# Substitutions in a nanobody against an alanine N-acetyltransferase

The target is [ribosomal protein bS18]-alanine N-acetyltransferase.

Target sequence: MRDLRWTDLPELSLLEADLFPDDAWAQETWWAELAARPRRSYVVEEQDGRVAGYAGVDLGGDVADVMTMAVAPAAQGRGLGRRLLDELVARAAADHAAYLMLEVREDNGPARRLYETRGFELLTVRRRYYQPGDVDAHVMRLDLTGGTA

Starting nanobody, numbered sequentially along the chain: EVQLVESGGGLVQPGGSLRLSCAASGFNDDFYSMYWVRQAPGKGLEWVATISGYTGRTYYVDSVKGRFTISRDNAKKSLYLQMNSLRAEDTAVYYCARDQVVFSDDGVSFKRKIYRGQGTLVTVSS

Computed backbone of the complex, before any changes:
Amino acid sequence: MRDLRWTDLPELSLLEADLFPDDAWAQETWWAELAARPRRSYVVEEQDGRVAGYAGVDLGGDVADVMTMAVAPAAQGRGLGRRLLDELVARAAADHAAYLMLEVREDNGPARRLYETRGFELLTVRRRYYQPGDVDAHVMRLDLTGGTA
Amino acid sequence: EVQLVESGGGLVQPGGSLRLSCAASGFNDDFYSMYWVRQAPGKGLEWVATISGYTGRTYYVDSVKGRFTISRDNAKKSLYLQMNSLRAEDTAVYYCARDQVVFSDDGVSFKRKIYRGQGTLVTVSS
Repeated sequence: MRDLRWTDLPELSLLEADLFPDDAWAQETWWAELAARPRRSYVVEEQDGRVAGYAGVDLGGDVADVMTMAVAPAAQGRGLGRRLLDELVARAAADHAAYLMLEVREDNGPARRLYETRGFELLTVRRRYYQPGDVDAHVMRLDLTGGTA
Repeated sequence: EVQLVESGGGLVQPGGSLRLSCAASGFNDDFYSMYWVRQAPGKGLEWVATISGYTGRTYYVDSVKGRFTISRDNAKKSLYLQMNSLRAEDTAVYYCARDQVVFSDDGVSFKRKIYRGQGTLVTVSS
């Protein structure tokens, strides 16, 4: 696990286009995110010399927000999502955030269980948030103020 | 469709005040964290202020603390930036912004898609 670098952007752009064909971040967005360090904090996991996944968190206040967690298709099913999440939690805690926030689709049972096991609690539901199919989003919060969960 | 429309920019003297407004539409739910960013001539985007959607807490870049106040009105789906004691370095196009989480097709990966309006120009000049 290492910090995301400007030199990662070409590889990340290809991966983003594969994972988010309609919603990939433009290069200008990535440049703005990296220029906003340390408030915007991004990590990369490499496997076999290639980006296997990346994640980012907004650290600018009491409430930290997960900006992204992305796992390359070839690296899925190997616990990388959990390792990325653990790194973001560690960064939020080191920045003394009170809470870490994320969102998950209601129909994503495995992700919901991962977050619940990590100590995230349901805060609210955004109805019909994801289209097509009118899938609700669960907004989940990890409390960092009381010590470990 | 999602739409963010900023207004309230203009020409103002150093030490003056402006209030920026942002009308949000096309979101299907409660307001999220919303924020203001700005772009000075020839510069990149700079984050200015955030208001948390859940706690209501506000956060500011150091250069505007004590001078700017971010607020929102959930009933009107509006975001505001009260700018006081304006300085020449505050000259910029100001954008309101929010995000929406999107997922990859298999749901394993996600990201925040950032929406920004067209911006409103603030010029601080003698």

All structures and binding effects here are computed rather than measured, and they may be mistaken.

## CDR3 around target W25, M67 and Y129

Step 1 makes the binder substitutions Y35Q and R112W. Y35, in CDR1, only grazes target R40. R112, in CDR3, forms a salt bridge with target D65, packs against M67 and hydrogen-bonds with W25, V66 and M67, largely through backbone atoms. The pair is predicted to be deleterious, so the starting design remains the running best. The variant has no reliable modelled pose, and the two effects cannot be separated.

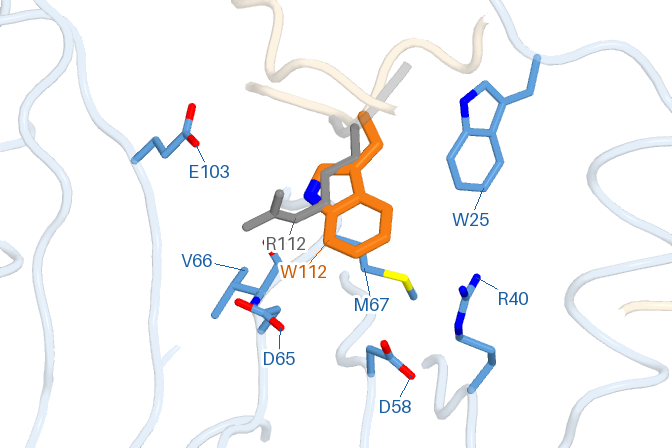
R112W near target W25, D65 and M67, with the old side chain gray, the new one orange and target residues blue. Throughout, dashed lines are the polar contacts of just the one model drawn; the text follows the consensus of the predictions, so the two can differ.

Step 2 combines R112K with D29F in CDR1, where D29 forms a salt bridge with target R126 and rests on Y129. Predicted affinity decreases. The new contacts are uncertain, but phenylalanine cannot make that salt bridge, and lysine keeps arginine's charge without its broad hydrogen-bonding group. Either loss might matter.

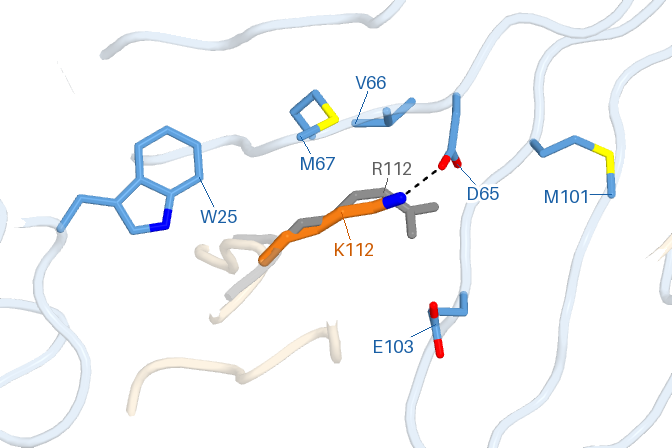
R112K with target W25, D65, V66 and M67.

Step 3 tries K111W alone. This CDR3 lysine pairs with target E16, lies against F20, D23 and W25, and hydrogen-bonds to the D23 backbone. The variant is a poorer predicted binder. Its placement is unclear, but the site probably suits a slim chain with a positive tip better than a bulky neutral ring.

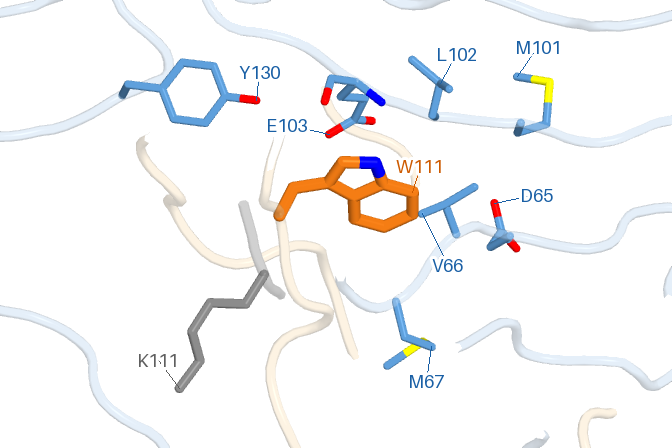
K111W with target D65, M67, E103 and Y130.

Step 4 makes only R112N, at the arginine that reaches target D65 and V66. The design is expected to be a weaker binder. No dependable structure emerges, though asparagine plausibly lacks the reach and charge to stand in for arginine.

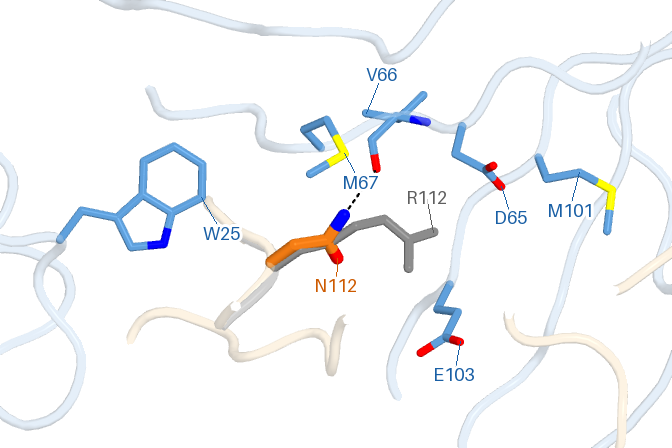
R112N beside target W25, D65, V66 and M67.

Step 5 introduces Q100V and D106S in CDR3. Q100 leans on target Y129, and D106 hydrogen-bonds to target Q76. The pair is predicted to be neutral and is not kept. The pose is unresolved, but the result suggests that neither original side chain is essential.

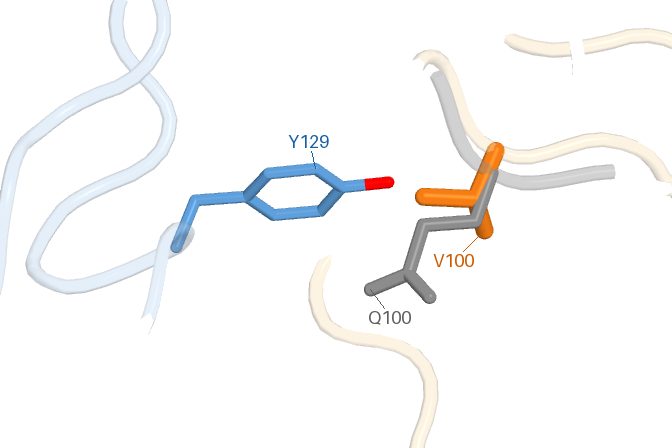
Q100V next to target Y129.

## CDR2 near target R126, and the middle of CDR3

Step 6 makes G53S and T58I in CDR2, where neither old residue has a lasting contact with the target. Predicted affinity increases, and this becomes the running best. S53 just brushes target R126, while I58 makes no steady contact. Elsewhere, binder V101 gains a backbone hydrogen bond to target Y130, binder K111 meets target A24, and binder Y59 replaces W47 against target R39, although some other packing is lost. The new residues' own contacts do not explain the gain, which may come from a shift in how the loops sit.

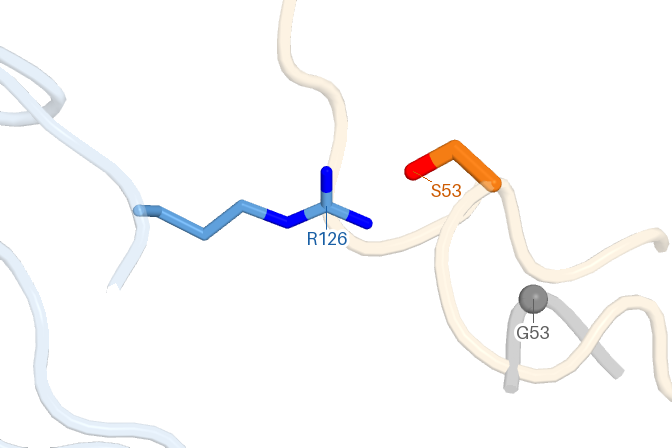
G53S next to target R126.

Step 7 pairs S109D with R112K in CDR3. S109 sits against target F20 and A70 and hydrogen-bonds to the V71 backbone, while R112 still holds target W25, V66 and M67. Predicted affinity decreases sharply. There is no trustworthy pose, but a carboxylate could be costly in the tight, largely nonpolar space around position 109, on top of any cost of losing arginine.

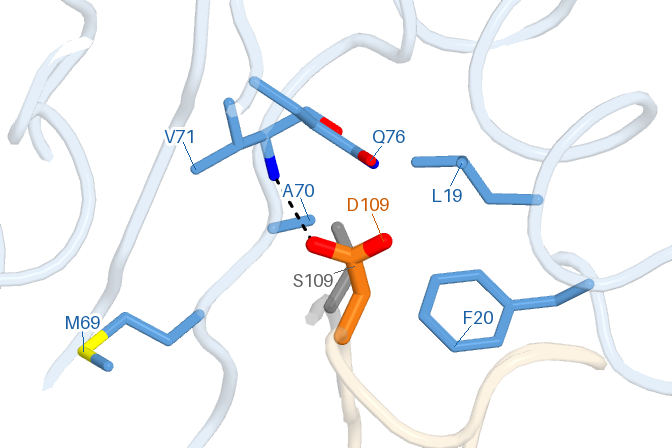
S109D among target F20, A70 and V71.

Step 8 tests Y54F with D106S. Y54, in CDR2, contacts target M101, L123 and T124, and D106 bonds to target Q76. Predicted affinity is about unchanged, and the running best stands. F54 lies against target M101, T124, R126 and V139, and S106 scarcely reaches target Q76. Both the tyrosine hydroxyl and the aspartate's hydrogen bond appear dispensable.

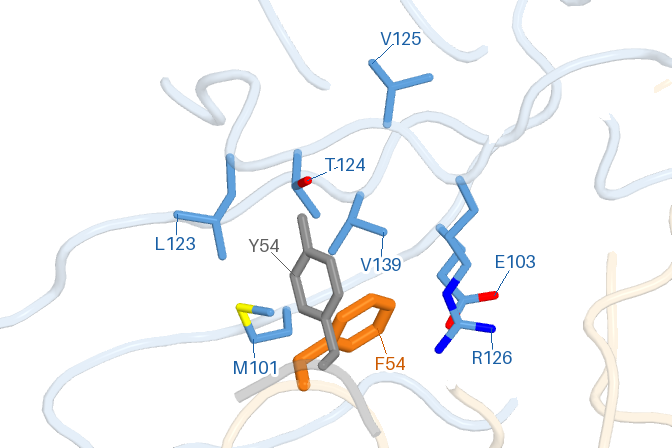
Y54F with target M101, T124, R126 and V139.

Step 9 applies S53G and F103P. S53 lightly touches target R126, and F103, in CDR3, packs against target V104 and R105. The combination is predicted to be strongly deleterious. Its contacts cannot be assigned. Proline removes the aromatic surface and restricts the backbone, which could disturb CDR3, but the return to glycine may also contribute.

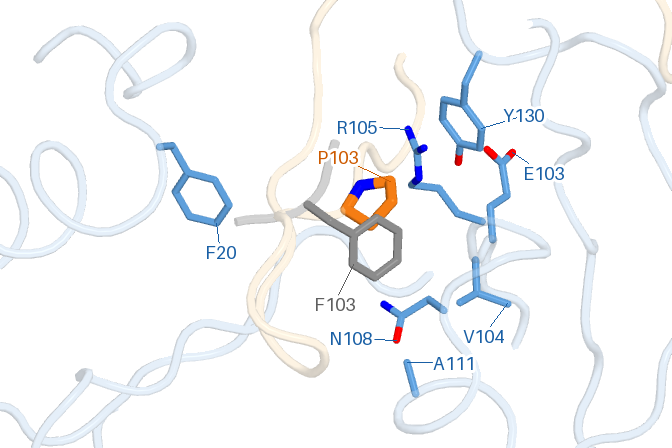
F103P near target V104, R105 and Y130.

Step 10 makes Q100W alone. In the running best, Q100 rests on target Y129 and Y130 and hydrogen-bonds to the Y129 backbone. The variant is expected to be a much weaker binder. It cannot be placed reliably. Since valine is tolerated in step 5, albeit in another background, tryptophan's bulk is a likelier cause than the loss of glutamine.

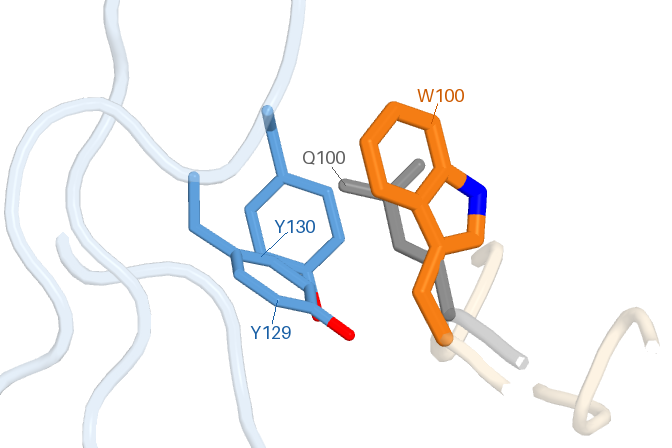
Q100W beside target Y129 and Y130.

Step 11 brings Y54I and R57K into CDR2. Y54 touches target M101, L123 and T124. R57 lies on target V63, bonds to its backbone and forms a salt bridge with D65. This is a better predicted binder, and both substitutions are carried forward. I54 packs against target T124, R126 and V139, while K57 keeps the hydrogen bond and salt bridge. A branched aliphatic residue may fit these strands better, or lysine may make the same polar contacts more comfortably; neither is tested alone.

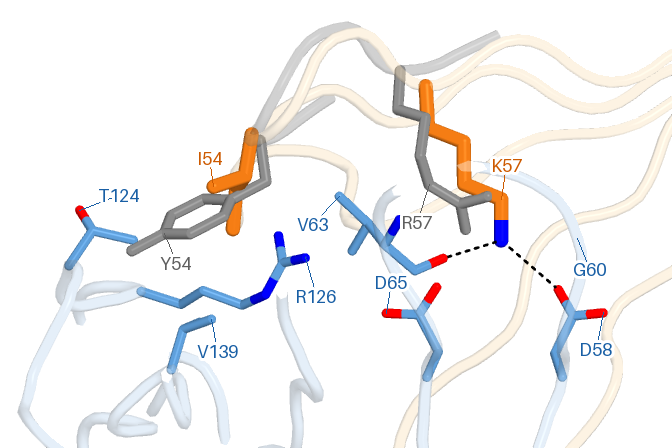
Y54I and R57K with target V63, D65, T124, R126 and V139.

## CDR3 along target F20, Q76 and E103

Step 12 combines F103W and K111T. F103 contacts target V104 and R105, while K111 pairs with target E16 and runs along F20, D23, A24 and W25. The result is a far poorer predicted binder, with no clear pose of its own. Threonine cannot supply lysine's length or charge, which fits step 3, though the larger ring at 103 could also interfere.

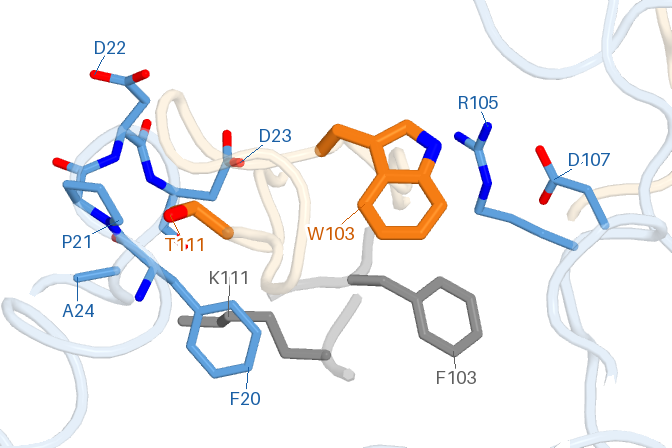
K111T and F103W, laid onto the earlier design's pose, with target F20, D23, A24 and R105.

Step 13 makes V101L and D106R. V101 touches target E103 and bonds through its backbone to Y130, and D106 bonds to target Q76. Predicted affinity decreases greatly. L101 keeps valine's contacts, and R106 forms a salt bridge with target D18 and a backbone bond to Q76. However, binder G107 loses its bond to target N108, and binder V108 leaves target V71 and Q76 for P110. The new salt bridge may not repay this rearrangement of the loop.

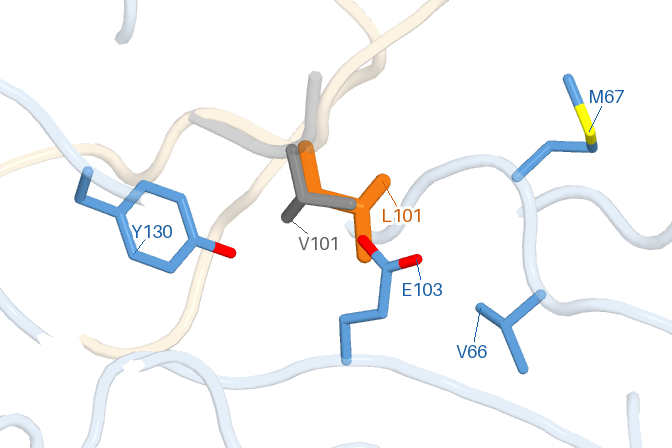
V101L among target V66, M67, E103 and Y130.

## The loops facing target R39, M67 and R126

Step 14 tries S53D and Y59R in CDR2. S53 skims target R126, and Y59 rests on target R39. The pair is predicted to be neutral and is set aside. D53 forms a salt bridge with target R126. R59 forms another with target D58 and bonds to the L59 backbone, but it also approaches the positive R39. Repulsion and the cost of stripping water from charges may cancel the gains.

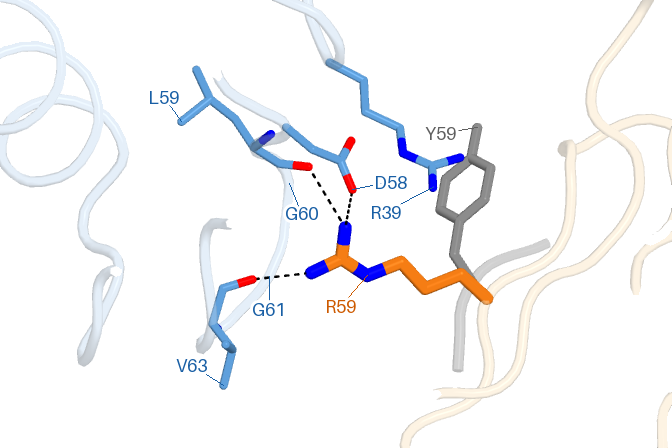
Y59R with target R39, D58 and L59.

Step 15 joins V108I to R112S in CDR3. V108 packs against target V71 and Q76, and R112 engages target W25, V66 and M67. A much weaker binder is expected. The geometry is uncertain and isoleucine may share the blame, but the result agrees with the other replacements of R112 in suggesting a need for arginine.

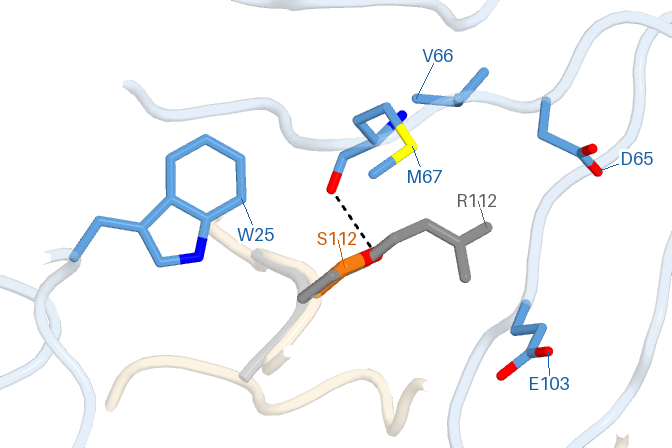
R112S near target W25, V66 and M67.

Step 16 makes Y32F and Y59P. Y32, in CDR1, contacts target E103 and R126, and Y59 lies on target R39. The substitutions are predicted to be deleterious. F32 retains only target R126, and P59 has no stable partner. Binder W47 loses target A32 and E33, and binder K57 loses its bond to target V63, so proline may be distorting the neighbouring structure.

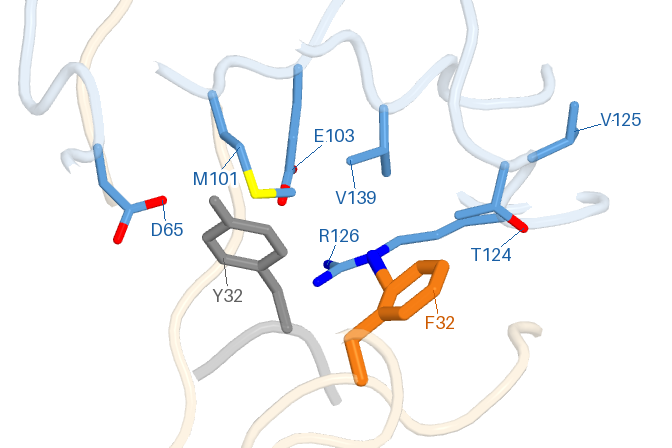
Y32F with target E103, T124 and R126.

## The patches around target M101 and L19

Step 17 makes T55M alone, at a CDR2 threonine that only just reaches target V63 and M101. The substitution is predicted to be beneficial and joins the running best. M55 packs against target V63, Y99, M101 and R141, and binder D29 regains its salt bridge with target R126. The long, flexible side chain probably covers a largely nonpolar patch that threonine leaves open.

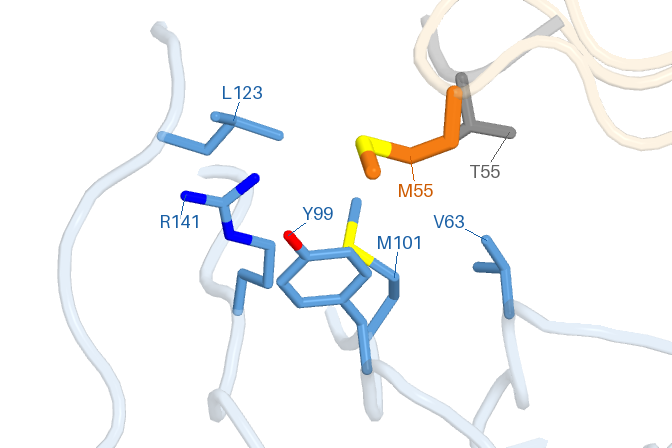
T55M among target V63, Y99, M101 and R141.

Step 18 combines Y32V with S104I in CDR3. Y32 now rests on target Y129, and S104 on target L19. Predicted affinity stays about level, so neither is kept. V32 barely meets target R126, while I104 covers target L19 and F20. Some contacts appear elsewhere, but binder F103 loses target R105 and binder V108 loses target V71 and Q76, so gains and losses may balance.

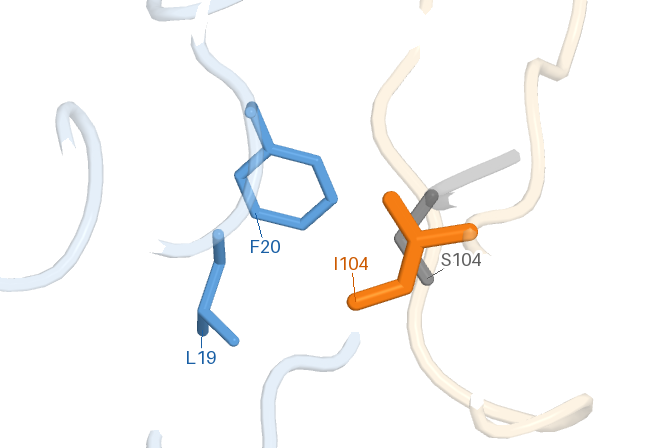
S104I beside target L19 and F20.

## The interface as a whole

The overall best design carries G53S, Y54I, T55M, R57K and T58I. It is a far better predicted binder than the start, with moderate confidence in its modelled interface.

Final sequence: EVQLVESGGGLVQPGGSLRLSCAASGFNDDFYSMYWVRQAPGKGLEWVATISSIMGKIYYVDSVKGRFTISRDNAKKSLYLQMNSLRAEDTAVYYCARDQVVFSDDGVSFKRKIYRGQGTLVTVSS

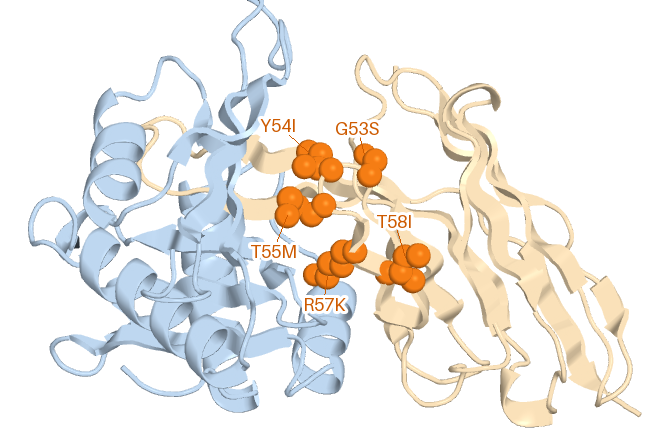
The whole final complex, with the target pale blue, the binder pale orange and side chains that differ from the start as orange spheres.

The predictions favor leaving the core of CDR3 intact. Binder K111 and R112 have the clearest support, as long, positive side chains lying by target E16 and W25 and along the V66–M67 strand. A small residue at binder position 109 and phenylalanine at 103 also seem preferred, though that evidence comes from paired substitutions. Binder F110 bonds to target T68 and M69 but is never varied.

In CDR2, the predictions favor a long hydrophobic side chain at 55 against target V63, Y99 and M101. They also favor isoleucine at 54 together with lysine at 57, which pairs with target D58 and D65, and serine at 53 together with isoleucine at 58.

They argue against tryptophan at binder position 100 or 111 and against replacing R112. Less directly, they discourage proline at 59 or 103 and aspartate at 109. An added salt bridge brings no predicted gain here when it comes with a nearby like charge or displaces existing loop contacts.